Interviewer: The binder covers a patch of the cyanophage outer membrane protein-like beta-barrel domain-containing protein, made of neighbouring strands and nearby loops.

The target sequence is: MIKVLAVAVSGVLAGSAAWAGPYVNVENNAGYSGGDYLGATTDFHVGFEGAQDVYSYYVQGGPAYSSPQGEDGEFELSGKIGGNVQATDQFGVYGELSFITADEDPSVGSKIGVKYSF

The starting nanobody is: QVQLQESGGGLVQPGGSLRLSCAASGSDFEKYLFGWYRQAPGKQREQVATINSVGYTGYADSVKGRFTISRDNAKNTVYLQMNSLKPEDTAVYYCNAVLVRDPGDFDSSWGQGTQVTVSS

The predicted pose of the binder on its target:
Amino acid sequence: MIKVLAVAVSGVLAGSAAWAGPYVNVENNAGYSGGDYLGATTDFHVGFEGAQDVYSYYVQGGPAYSSPQGEDGEFELSGKIGGNVQATDQFGVYGELSFITADEDPSVGSKIGVKYSF
Amino acid sequence: QVQLQESGGGLVQPGGSLRLSCAASGSDFEKYLFGWYRQAPGKQREQVATINSVGYTGYADSVKGRFTISRDNAKNTVYLQMNSLKPEDTAVYYCNAVLVRDPGDFDSSWGQGTQVTVSS
Repeated sequence: MIKVLAVAVSGVLAGSAAWAGPYVNVENNAGYSGGDYLGATTDFHVGFEGAQDVYSYYVQGGPAYSSPQGEDGEFELSGKIGGNVQATDQFGVYGELSFITADEDPSVGSKIGVKYSF
Repeated sequence: QVQLQESGGGLVQPGGSLRLSCAASGSDFEKYLFGWYRQAPGKQREQVATINSVGYTGYADSVKGRFTISRDNAKNTVYLQMNSLKPEDTAVYYCNAVLVRDPGDFDSSWGQGTQVTVSS
């Protein structure tokens, strides 16, 4: 998993010219279980994105307001980096690493997937 | 997934101008990063201009100052204004659209290409 993501990211960075440039992103992600609200995180990110040929990438980070249900919210630091490869007109591969800080250990996430477009 | 159709290519003399259009069909046009690429016979395809969802643009050194990329979100169309054309600009020009930041929904689509020929 880590080697596959590292190769995909390295390929994007090594083979691409990133002319697309900067962006800002404010996003709220709320969680529910069986209709019960679990809490939300609001990210206030700046980032950079780019694409060349079959490759594309993004990196973003900034403050995050984490407000678990029934608890006081706190500001944390969060970020993510991801990339995509359109291997054929119908077949793509993507990956993402993400993190958010917390009082104890940071939460780290990963995503790897394939997409087939009919 | 977005469908792309280029138009506006043709034969032009050195020093002339052409405006390429890339009409997009599908949803979420404003979220896409667009690029114009070109490929001459026997050469690798090269990226000549890009424009991201917020309008930030980039250009290859070989076309900077002569080419201008723009987008019209109301018409779902991307343009490449090409001025001061040179024989070296002769190529098939391709439009590309990428939905970058939604990994499960990422999309990369290409048009069929339009020929630009700069010749005396």

What is that surface like?

Designer: It mixes aromatic residues, such as target Trp19, Tyr23, Tyr58 and Tyr94, with small ones and the charges of Glu49, Asp53 and Lys115. All structures and binding outcomes here are computational estimates, with no measurement behind them. Nanobody numbering is sequential, and each candidate is compared with the baseline, the best design so far.

Interviewer: What does p.Phe106Ile do in the binder's CDR3?

Designer: It is expected to reduce affinity. Isoleucine keeps the backbone hydrogen bond to target Lys115 and the packing on Asn84, Gly92 and Tyr94, but loses Val85 and Gln86. A flat ring probably spans these strands better than a compact, branched chain.

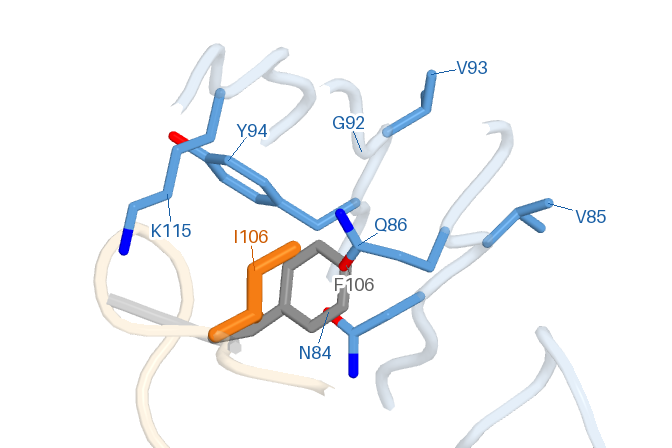
The mutation p.Phe106Ile near target Asn84, Val85, Gln86 and Tyr94, with the old side chain gray, the new one orange and target residues blue. Dashes in these pictures mark polar contacts in a single prediction; the text follows the consensus of the predictions, so the two can differ.

Interviewer: And p.Arg101Lys, in the same loop?

Designer: That candidate ranks lower. Lysine preserves the salt bridge to target Glu49 and the packing on Tyr23, but not on Tyr58. Charge alone seems insufficient: arginine's broad, flat tip may also suit the tyrosines.

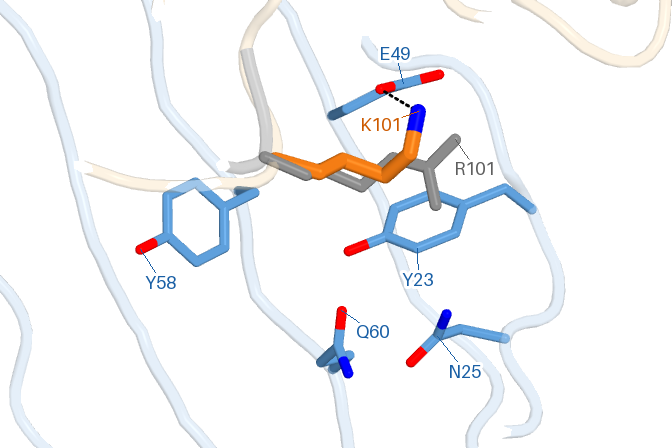
The mutation p.Arg101Lys with target Tyr23, Glu49 and Tyr58.

Interviewer: How does p.Gly58Val fare in CDR2?

Designer: Predicted affinity falls sharply. The glycine only grazes target Trp19, and with valine no reliable binding arrangement emerges, so there are no new contacts to interpret.

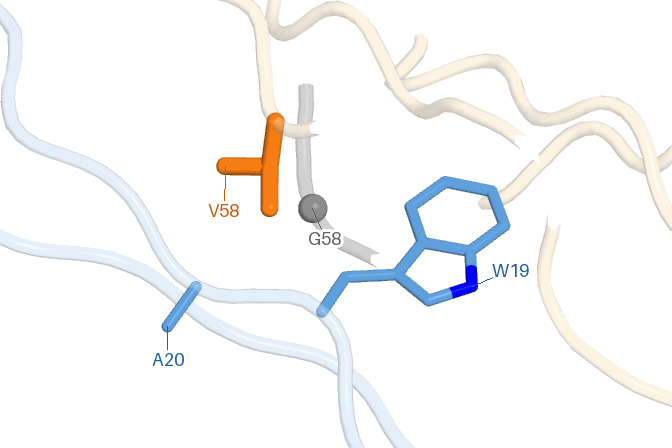
The mutation p.Gly58Val beside target Trp19 and Ala20.

Interviewer: What about p.Gly58Tyr?

Designer: It ranks far lower, again without a trustworthy model of the complex. A ring could in principle stack on target Trp19, but the position may have no room for one.

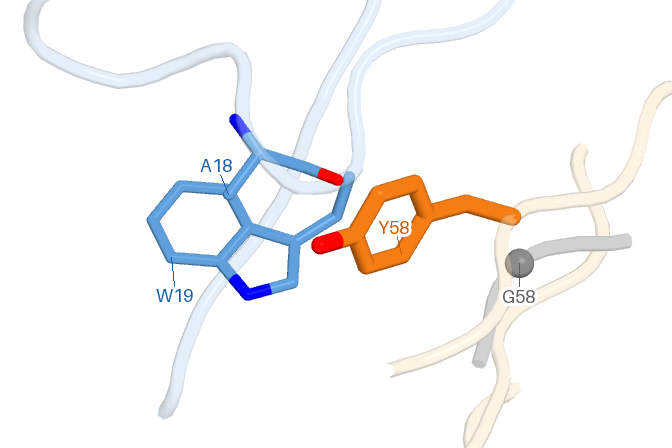
The mutation p.Gly58Tyr beside target Ala18 and Trp19.

Interviewer: What comes of p.Ser53Thr, also in CDR2?

Designer: This mutation is expected to enhance affinity, and it enters the baseline. Serine hardly meets target Glu49, whereas threonine packs on it and hydrogen-bonds to it through both backbone and side chain. Binder Asn52 also gains a bond to the backbone of target Gly21. The added methyl may hold the hydroxyl in a useful orientation.

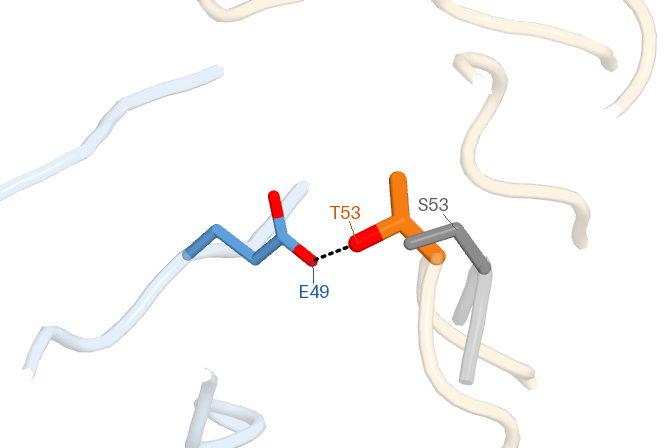
The mutation p.Ser53Thr with target Glu49.

Interviewer: Back in CDR3, how does p.Phe106Thr compare?

Designer: It ranks lower. Threonine touches target Asn84 and Tyr94 and keeps the backbone bond to Lys115, but gives up Val85 and Gln86. Binder Val100 also loses its backbone bond to target Asn84. As with isoleucine, a smaller side chain appears to cover too little.

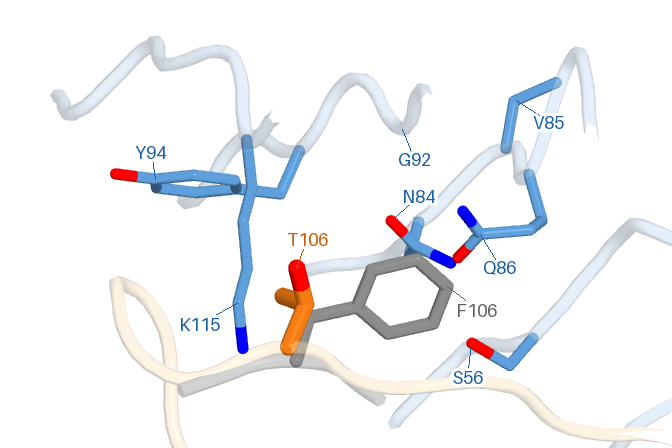
The mutation p.Phe106Thr with target Asn84, Val85, Gln86 and Tyr94.

Interviewer: What happens with p.Gly58Arg?

Designer: Affinity is expected to drop substantially. Arginine does pack on target Trp19 and Ala20, and bonds to the Ala20 backbone. However, binder framework residues Tyr37 and Gln47 lose their bonds to the backbone of target Asp53 and Ala51. Accommodating it may shift the whole binder.

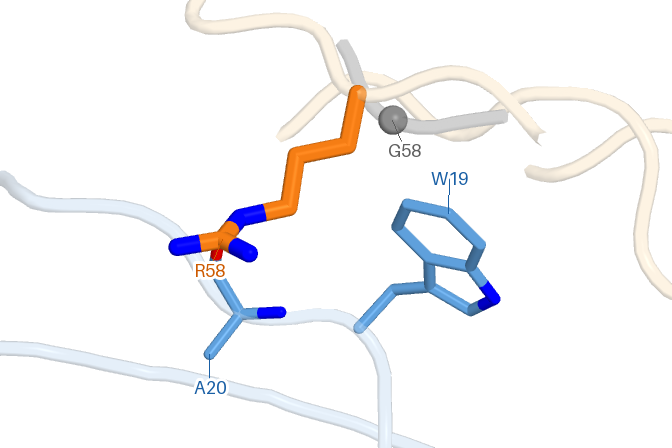
The mutation p.Gly58Arg beside target Trp19 and Ala20.

Interviewer: And the opposite charge, p.Gly58Asp?

Designer: This candidate ranks far lower too. Aspartate finds no stable partner, and the same framework bonds disappear, despite a new salt bridge from binder Asp105 to target Lys115. With such different replacements all costly, I infer that the position needs glycine's small size or backbone freedom.

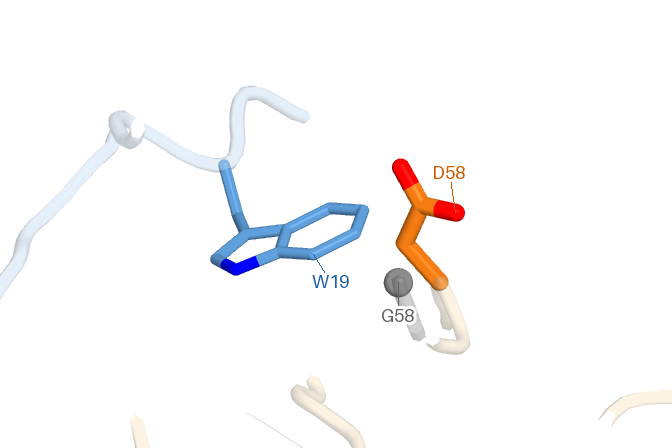
The mutation p.Gly58Asp beside target Trp19.

Interviewer: What does p.Val98Ile do in CDR3?

Designer: It brings a large reduction in predicted affinity. Valine packs on target Ala51, while isoleucine merely brushes Ala51, Asp53, Tyr55 and Ser56. Binder Val100 also loses its packing on target Tyr57 and its backbone bond to Asn84. Even one extra carbon may unseat the loop.

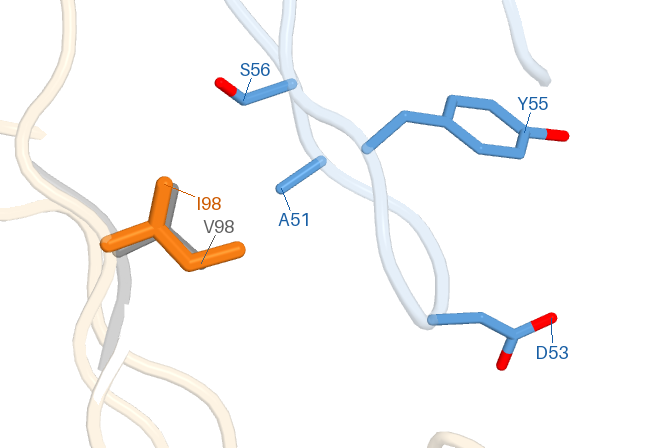
The mutation p.Val98Ile with target Ala51, Asp53, Tyr55 and Ser56.

Interviewer: How about p.Val100Tyr, further along?

Designer: It ranks much lower. Tyrosine retains valine's packing on target Ser56 and Tyr57 and the backbone bond to Asn84, adds Tyr58, and hydrogen-bonds to Glu49. Those contacts do not explain the drop, though the ring's bulk might strain the fit.

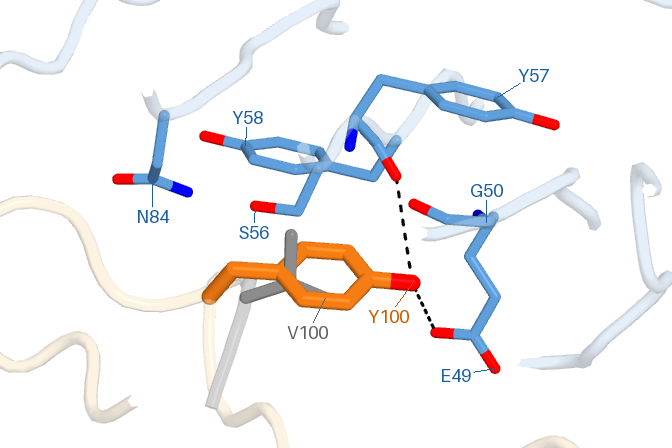
The mutation p.Val100Tyr with target Glu49, Ser56, Tyr57, Tyr58 and Asn84.

Interviewer: Where does p.Thr50Phe, in CDR2, come out?

Designer: It ranks higher, so Phe50 joins Thr53 in the baseline. Threonine makes only glancing contact with target Trp19, while phenylalanine packs on Trp19, Ala20 and Gly50. Filling this space with nonpolar surface seems to outweigh the loss of binder Gln47's bond to the backbone of target Ala51.

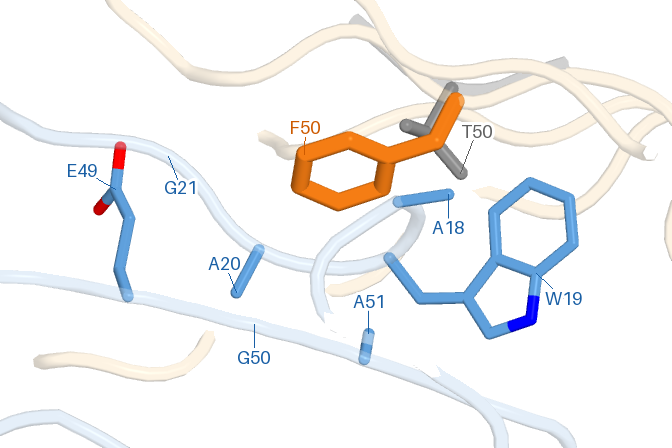
The mutation p.Thr50Phe with target Trp19, Ala20 and Gly50.

Interviewer: What is the effect of p.Gly104Pro in CDR3?

Designer: Predicted affinity is essentially unchanged, and the baseline keeps glycine. Proline packs on target Tyr94, which glycine only skims. The loop apparently tolerates the stiffer residue without profiting from it.

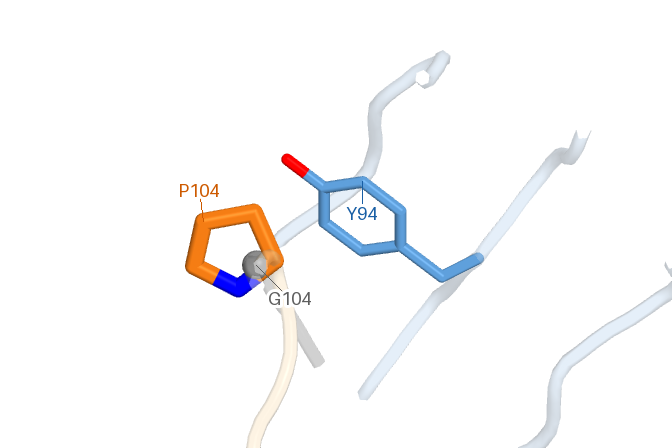
The mutation p.Gly104Pro beside target Tyr94.

Interviewer: And p.Tyr56Phe in CDR2?

Designer: It ranks about level, so tyrosine stays. Without the hydroxyl, the ring still rests on target Pro22 but no longer on Ala20 or Gly21. Those extra contacts seem to contribute little.

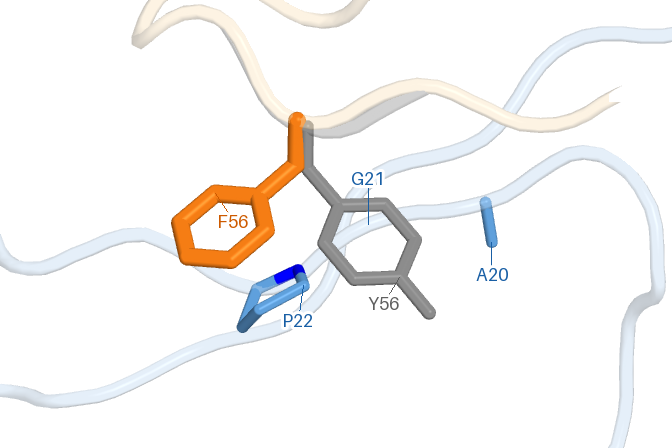
The mutation p.Tyr56Phe with target Ala20, Gly21 and Pro22.

Interviewer: What does p.Phe50Leu give?

Designer: No appreciable change in affinity is expected, and phenylalanine remains. Leucine keeps target Trp19 and loses Ala20 and Gly50, while binder Gln47 regains its bond to target Ala51. This suggests that hydrophobic packing on Trp19 matters more than aromaticity.

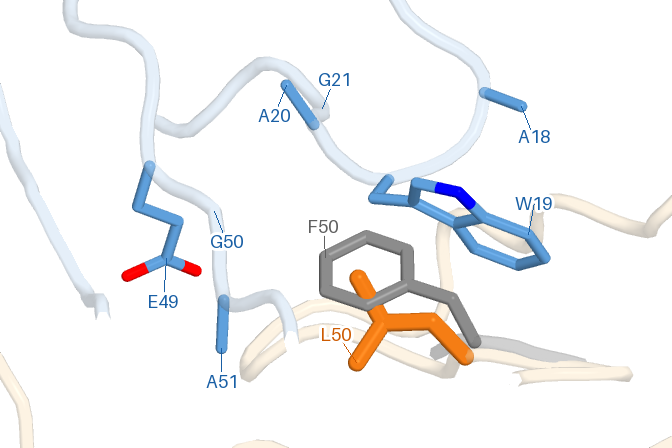
The mutation p.Phe50Leu with target Trp19, Ala20, Gly50 and Ala51.

Interviewer: How does p.Ser108Asn fare, late in CDR3?

Designer: It is expected to enhance affinity and is carried forward alongside Phe50 and Thr53. Asparagine keeps serine's packing on target Gln86 and adds a hydrogen bond to the Asp53 backbone. Its longer reach probably helps secure a target loop that the binder's framework already holds.

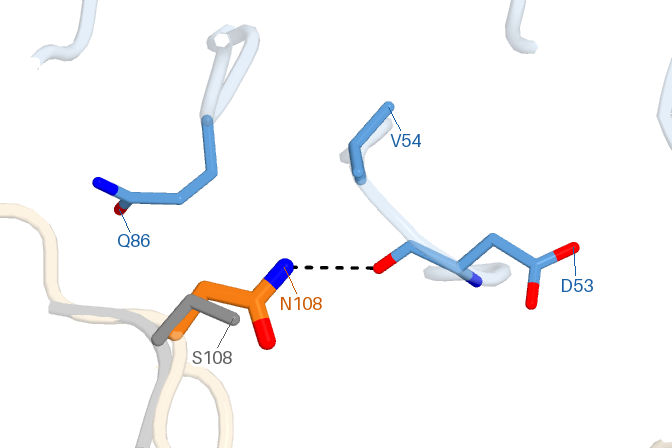
The mutation p.Ser108Asn with target Asp53, Val54 and Gln86.

Interviewer: What about p.Arg101Ile?

Designer: The candidate ranks far lower. The salt bridge to target Glu49 and the packing on Tyr23 vanish, leaving faint contact with Tyr58 and Lys80. Binder Asp102 also ends up near target Glu27, where like charges may repel. Isoleucine seems too short and nonpolar for this site.

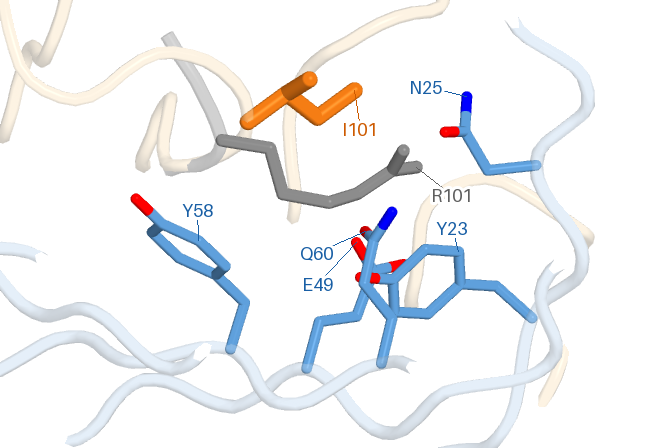
The mutation p.Arg101Ile with target Tyr23, Glu49 and Tyr58.

Interviewer: And p.Arg101Trp?

Designer: It is expected to reduce affinity. Tryptophan packs on target Tyr23 and Glu49, but replaces the salt bridge with a neutral hydrogen bond and misses Tyr58. Of the residues tried, only arginine combines the charge with packing on both tyrosines, which may explain its advantage.

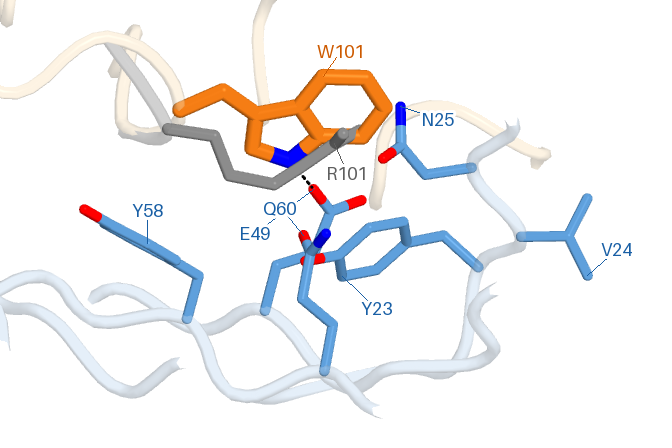
The mutation p.Arg101Trp with target Tyr23, Glu49 and Tyr58.

Interviewer: What follows from p.Val100Ser?

Designer: Its rank is much the same, so valine is retained. Serine trades packing on target Ser56, Tyr57 and Tyr58 for hydrogen bonds to Ser56 and Asn84, keeping the backbone bond to Asn84. Taken with the tyrosine result, this suggests that size matters more than polarity here.

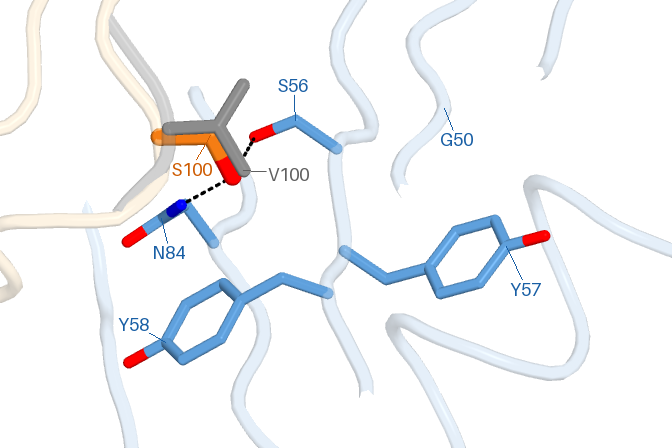
The mutation p.Val100Ser with target Ser56, Tyr57, Tyr58 and Asn84.

Interviewer: How does p.Asn52Val turn out in CDR2?

Designer: Predicted affinity decreases. Asparagine hydrogen-bonds to target Glu49 and to the backbone of Gly21 and Pro22. Valine packs on Gly21 and Glu49 but cannot supply those bonds, probably leaving polar groups without partners.

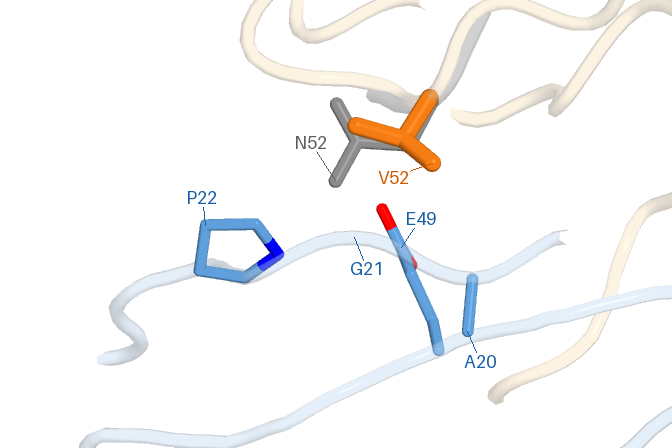
The mutation p.Asn52Val with target Gly21, Pro22 and Glu49.

Interviewer: Which design is best overall?

Designer: The one carrying p.Thr50Phe, p.Ser53Thr and p.Ser108Asn. It ranks far higher than the start, and its interface is predicted with confidence.

Its sequence is: QVQLQESGGGLVQPGGSLRLSCAASGSDFEKYLFGWYRQAPGKQREQVAFINTVGYTGYADSVKGRFTISRDNAKNTVYLQMNSLKPEDTAVYYCNAVLVRDPGDFDNSWGQGTQVTVSS

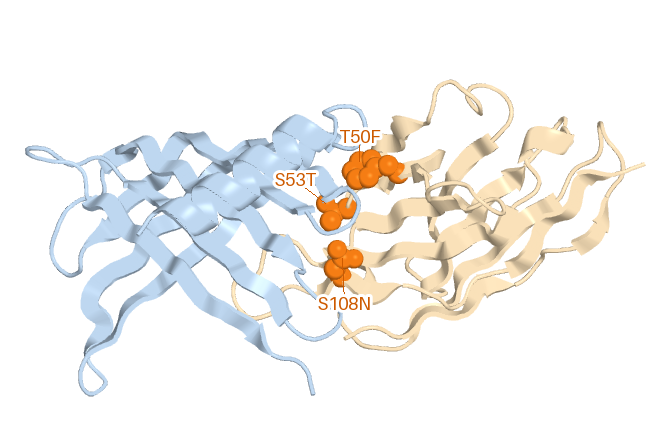
The whole final complex, with the target pale blue, the binder pale orange and the side chains that differ from the start as orange spheres.

Interviewer: So what does this target want from a binder?

Designer: The predictions favor polar partners around target Glu49: binder Asn52 and Thr53 for hydrogen bonds, and Arg101 for a salt bridge plus packing on target Tyr23 and Tyr58. They favor a sizeable hydrophobic residue at binder position 50, phenylalanine or leucine, against target Trp19, and the ring of binder Phe106 across the strands bearing target Asn84 and Tyr94. Binder Asn108 helps hold the target's Asp53 loop, together with framework residues Tyr37, Arg45 and Trp110, which no candidate varies.

They also favor keeping binder Gly58 and Val98, with a small residue at position 100. The changes to avoid are added bulk at those positions, a smaller side chain at 106, and the loss of polar partners at 52 and 101.